# Nanobody mutations against a bacterial UBP-type domain-containing protein

The target is a UBP-type domain-containing protein from Bacteria.

Target sequence: MTAHPGGLGADPHIRVIRPVPPPAQHACAECVQLGTPWVHLRQCLTCGQVGCCDSSPMRHARAHAAATGHVIVRSIEPGENWRWCYVDEQFV

Starting nanobody, numbered sequentially along the chain: QVQLVESGGALVQPGGSLRLSCAASGFDLSRAIPRWYRQAPGKEREWVAGMQDIRGSPSYEDSVKGRFTISRDDARNTVYLQMNSLKPEDTAVYYCNVLGRLEYWGQGTQVTVSS

Modelled complex:
Amino acid sequence: MTAHPGGLGADPHIRVIRPVPPPAQHACAECVQLGTPWVHLRQCLTCGQVGCCDSSPMRHARAHAAATGHVIVRSIEPGENWRWCYVDEQFV
Amino acid sequence: QVQLVESGGALVQPGGSLRLSCAASGFDLSRAIPRWYRQAPGKEREWVAGMQDIRGSPSYEDSVKGRFTISRDDARNTVYLQMNSLKPEDTAVYYCNVLGRLEYWGQGTQVTVSS
């Protein structure tokens, strides 16, 4: 049974999720343009945009969420199967 | 302040076993996703094992499946990596990594598999 009931599957912000294709590249395109590094990558689950995580200098995934209202991302790192909500600052 | 401290790295013979520990402080592991990475000399750091989500479903890189087991003890705020059937190619510094809003790294523990 679940160890963490509630917000994981029940967060109302998951309403913004849409079908998105798998990412074409495992890269943060904005970081590539700027020549900046990233630590890990997130994919926007509304539009598919890939951006760098909050531990990265530029935090492009968070910036995208703020600019668009697409507040749910997933990890595209190996062996991970989780989603994150930037509004509620939790796994969903 | 967040700290992750790995321990348990040692020199072992091929076929041997080790259990690595990663003690977290200043951070609630029950609200995070733990992972293990390793880095051999001259190579990039690579993912080894991790929980797929906060509920603790483990996943493994193909070369360690069946030999390594990740686990955690939320009451002790500690992540483990049980490594069995060790091979020379498992030689590396092993890093604990814990993800919440931010990603935290330990300083690493050396595992050496050699005759």

All structures and binding effects here are computed predictions, not laboratory measurements.

## Round 1: S30A/S59T

Binder S30 in CDR1 has no stable target contact, while S59 in CDR2 rests on target G79 and hydrogen-bonds to its backbone. The predicted verdict on S30A/S59T is a loss, so the starting design remains the running best. The variant has no reliable pose. Threonine's extra methyl may crowd G79, but neither mutation is tested alone.

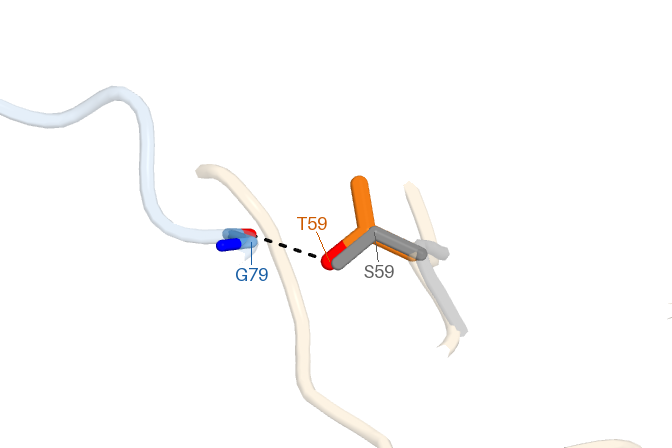
S59T beside target G79, with the old side chain gray, the new one orange and target residues blue. In every panel, a dashed line is a polar contact in that particular model; some don't hold up in repeat predictions, and the text doesn't count them.

## Round 2: E103D

Binder E103 in CDR3 lies against target H40 and hydrogen-bonds to it, while its backbone bonds to target S55. The binder bearing E103D is predicted to stick far better and becomes the running best.

D103 keeps those hydrogen bonds, adds another to S55 and now packs there. Being one carbon shorter probably places the carboxylate where both partners can reach it. Elsewhere, binder D53 and R55 gain contacts with target G6 and P5 respectively, and binder R35 approaches the like-charged target R42.

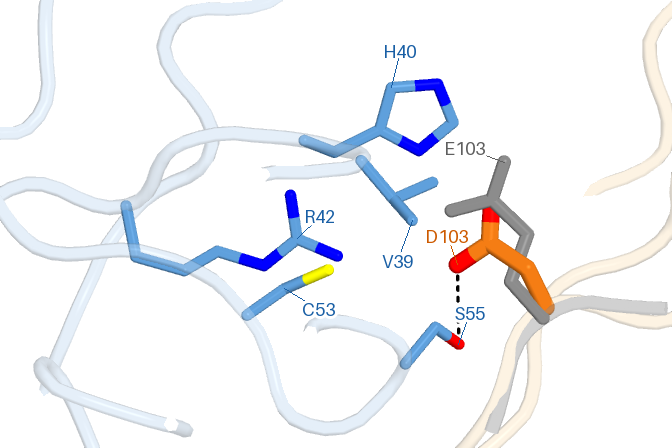
E103D with target V39, H40, R42, C53 and S55.

## Round 3: R35T

Binder R35 in CDR1 forms a salt bridge with target E80, despite sitting near target R42. For R35T, the computed call is binding far weaker than the running best's. No dependable pose emerges. Threonine is short and neutral, so the lost salt bridge likely outweighs any relief from repulsion.

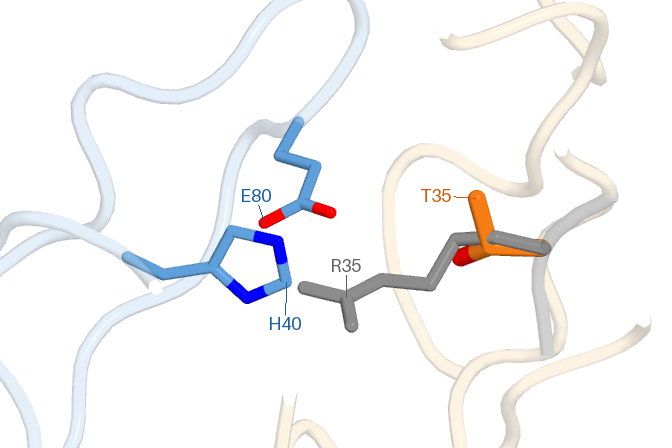
R35T laid onto the earlier design's pose, with target H40 and E80.

## Round 4: L99I

Binder L99 in CDR3 packs against target W82. After L99I, the binder is expected to hold on more loosely than the running best. I99 still meets W82 and binder R35 shifts against target E80, away from R42, but binder D103 loses a hydrogen bond to target S55. Branching next to the backbone may disturb the set of CDR3.

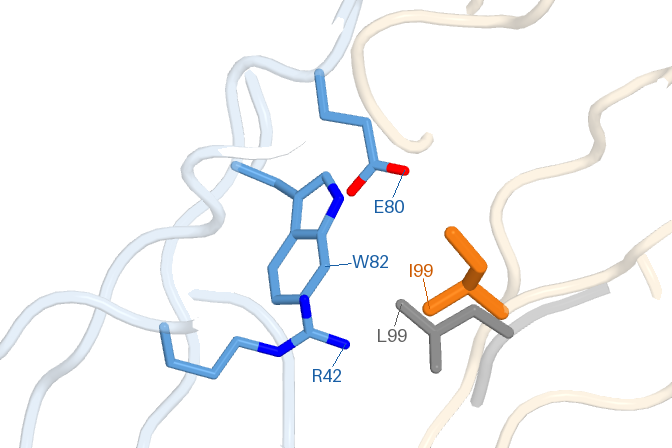
L99I with target R42, E80 and W82.

## Round 5: R31N/R35Y

In CDR1, binder R31 only grazes target L8, Q90 and F91, while R35 pairs with target E80. The predicted verdict on R31N/R35Y is a large loss, and the variant cannot be placed with confidence. Losing the charge at 35 is a plausible cause, as with R35T, though R31N may contribute.

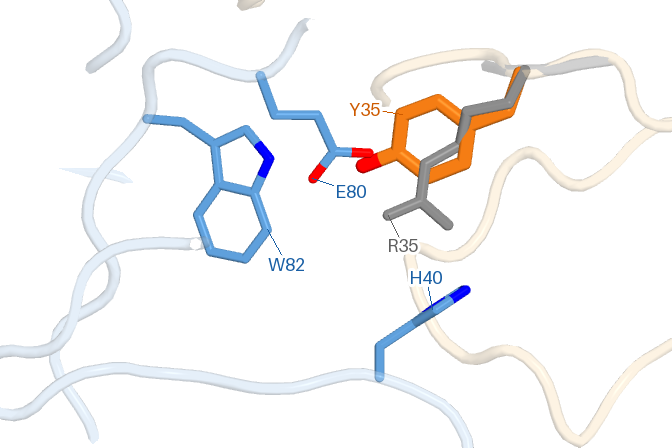
R35Y laid onto the earlier design's pose, with target H40, E80 and W82.

## Round 6: D53Y

Binder D53 in CDR2 sits against target G6. The binder bearing D53Y is predicted to stick far worse than the running best. Its pose is uncertain. A bulky ring may not fit so near the target's backbone, or the aspartate may help shape CDR2.

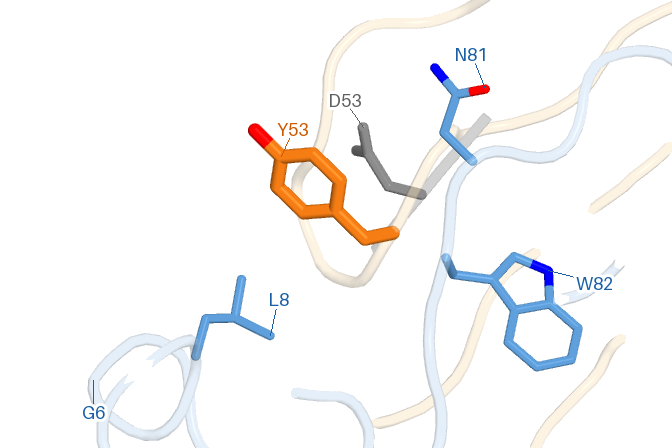
D53Y with target G6, L8, N81 and W82.

## Round 7: R55K

Binder R55 in CDR2 packs on target P5 and hydrogen-bonds to the backbone of P5 and G7. The computed call for R55K is weakened binding relative to the running best. K55 merely brushes target G6. The charge is unchanged, so arginine's longer reach and broad hydrogen-bonding head probably matter.

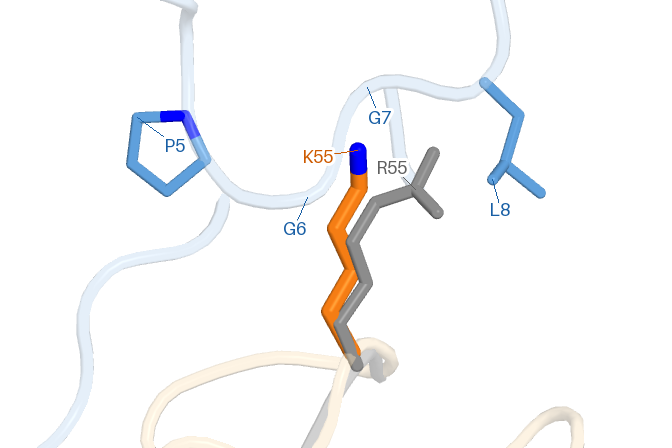
R55K with target P5, G6, G7 and L8.

## Round 8: R31K/G100L

Binder R31 in CDR1 skims target L8, Q90 and F91, and G100 in CDR3 skims target W84 and F91. After R31K/G100L, the binder is expected to hold on more tightly, and it becomes the running best.

Both new residues remain peripheral, K31 near F91 and L100 near W84 and F91. However, binder L99 now packs on target F91 and binder R101 on target D54, while binder I54 leaves target L8 and binder R55 loses its hydrogen bond to target P5. CDR3 may be seated better, but the gain cannot be assigned to either mutation.

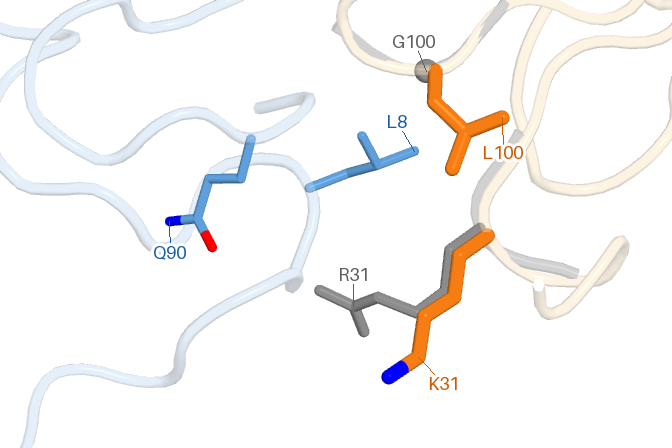
G100L and R31K with target L8 and Q90.

## Round 9: L102D

Binder L102 in CDR3 packs against target D54. The predicted verdict on L102D is a large loss. No trustworthy pose results, plausibly because a negative charge replaces a nonpolar contact right beside an acidic target residue.

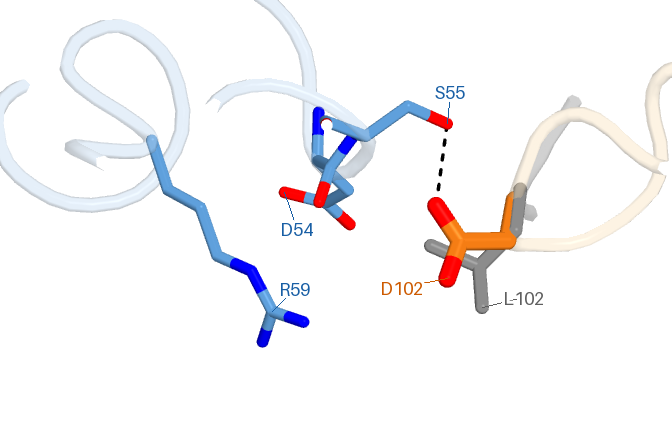
L102D with target D54, S55 and R59.

## Round 10: L102K

Binder L102, resting on target D54, now becomes lysine. The binder bearing L102K is predicted to stick far worse than the running best. K102 touches target D54 and S55 without forming a salt bridge, and binder R101 stops packing on D54. With both charges faring badly, this position seems to prefer a nonpolar side chain.

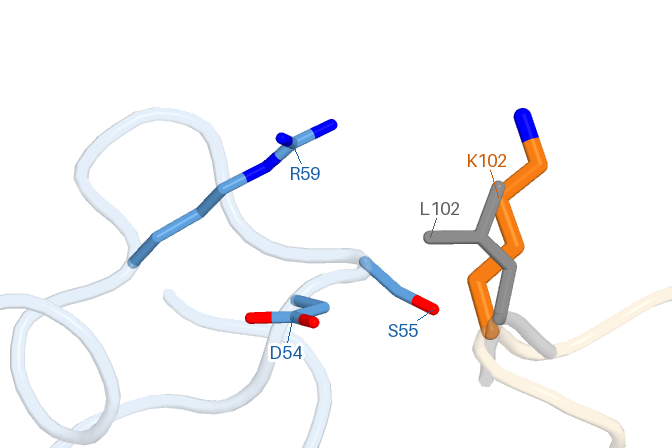
L102K with target D54, S55 and R59.

## Round 11: S57T

Binder S57 in CDR2 makes no lasting contact with the target. The computed call for S57T is improved binding, making this the running best. T57 has no lasting contact either, so the contacts do not explain the gain.

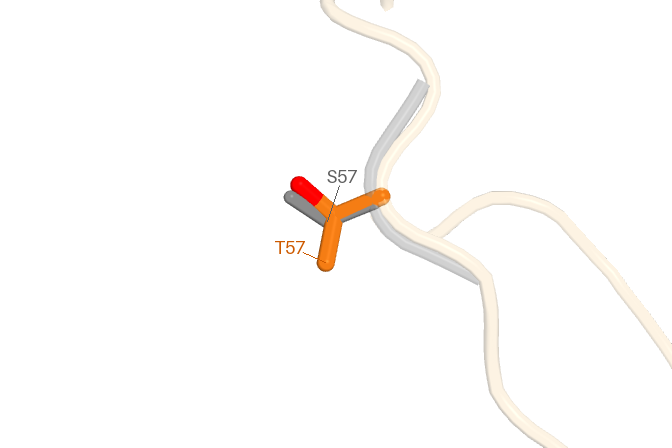
S57T, with no target residue close enough to be drawn.

## Round 12: Q52V/L102T

Binder Q52 in CDR2 forms a backbone-to-backbone hydrogen bond with target N81, and L102 lies on target D54. After Q52V/L102T, the binder is expected to hold on far more loosely than the running best. The pose is unresolved. Valine could distort the backbone pairing, and threonine offers less nonpolar surface than leucine, but their effects cannot be separated.

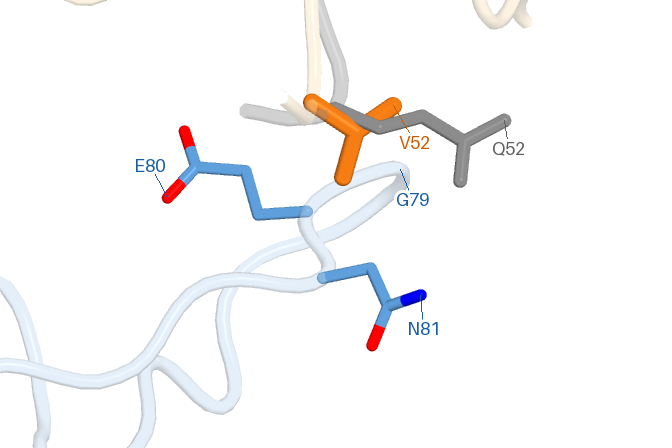
Q52V laid onto the earlier design's pose, with target G79, E80 and N81.

## Round 13: L99Y

Binder L99 now packs on target W82 and F91. The predicted verdict on L99Y is about neutral, and the running best keeps its leucine. Y99 also reaches target W84, but binder R101 loses its salt bridge to target D54 and moves away from target R59, and binder R55 leaves target L8. The extra aromatic packing may roughly offset those losses.

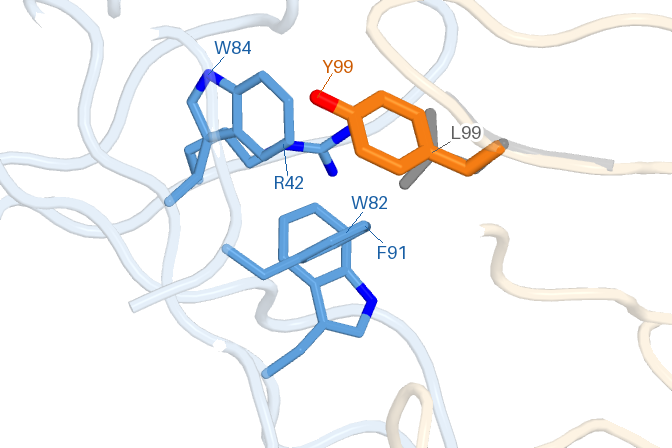
L99Y with target R42, W82, W84 and F91.

## Round 14: I54W/L102F

Binder I54 in CDR2 packs on target F91, and binder L102 on target D54. The binder bearing I54W/L102F is predicted to stick worse than the running best.

Both rings keep those partners, W54 adds target H4 and P5, and binder D103 gains target V39. Yet binder R101 comes off target W84 and binder R55 off target L8. The added bulk may displace its neighbors, though which ring is responsible is unknown.

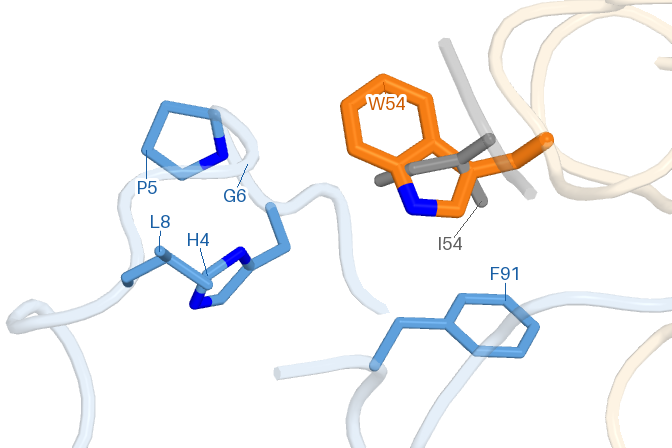
I54W with target H4, P5, G6, L8 and F91.

## Round 15: D103G

Binder D103 hydrogen-bonds to target H40 and S55 and packs on S55. The computed call for D103G is weakened binding relative to the running best. G103 keeps only the backbone bond to S55, and binder R55 shifts from target L8 to P5. Together with E103D, this suggests that a well-placed carboxylate matters here.

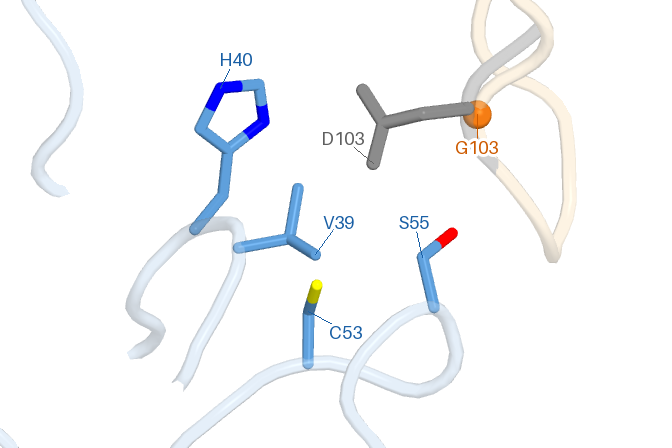
D103G with target V39, H40, C53 and S55.

## Round 16: I33Y/R101W

Binder I33 in CDR1 packs on target W82 and F91. Binder R101 in CDR3 lies against target W84 and D54 and forms a salt bridge with D54, close to the like-charged target R59 and R62. After I33Y/R101W, the binder is expected to hold on far more loosely than the running best. No convincing pose is found. Crowding at 33, the missing charge at 101, or both could be responsible.

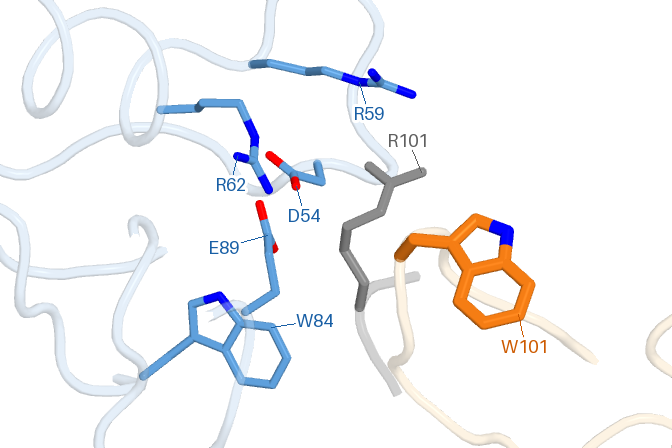
R101W laid onto the earlier design's pose, with target D54, R59, R62, W84 and E89.

## Round 17: I33L

Binder I33, against target W82 and F91, now becomes leucine. The predicted verdict on I33L is a loss. L33 touches the same residues, so the contacts leave this unexplained, although isoleucine's shape may fit the rings more closely.

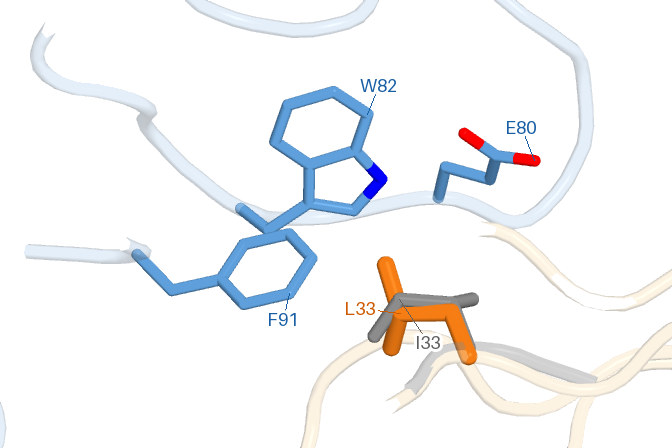
I33L with target E80, W82 and F91.

## Final design

The overall best carries E103D, R31K/G100L and S57T. It is predicted to bind far better than the starting design, with a confidently modelled interface.

Final sequence: QVQLVESGGALVQPGGSLRLSCAASGFDLSKAIPRWYRQAPGKEREWVAGMQDIRGTPSYEDSVKGRFTISRDDARNTVYLQMNSLKPEDTAVYYCNVLLRLDYWGQGTQVTVSS

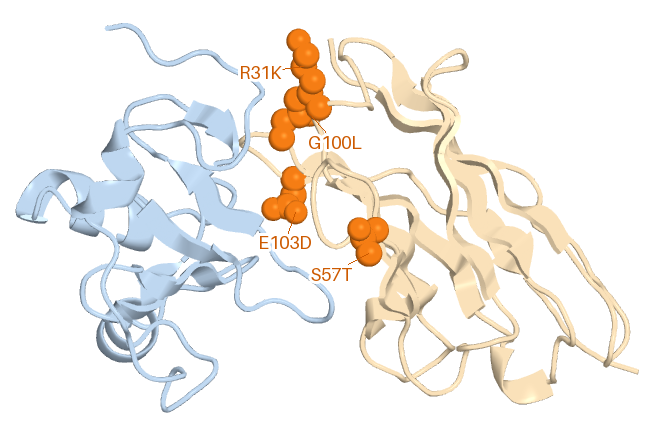
The final complex, with the target pale blue, the binder pale orange and side chains that differ from the start as orange spheres.

## What the target wants from a binder

The predictions favor nonpolar packing on the target's strand residues W82 and F91, supplied by binder I33, I54 and L99. Isoleucine is preferred to leucine at 33, while 99 does better with leucine or tyrosine than with isoleucine.

Around that patch, they favor a short acid at binder 103 for target H40 and S55, arginine at 35 for target E80, and arginine over lysine at 55 for the target's N-terminal loop. Binder L102 suits target D54, as R101 appears to, although R101 is never changed alone. The final model also has binder Y37 hydrogen-bonded to target H40, and binder W47, Q52 and S59 along the target loop from P78 to N81. The K31/L100 pair and T57 are favored despite little or no direct contact.

The predictions argue against either charge at binder 102, losing the arginine at 35, removing the side chain at 103 and placing tyrosine at 53. Extra aromatic contact brings no predicted gain in the variants where neighboring residues lose their own contacts.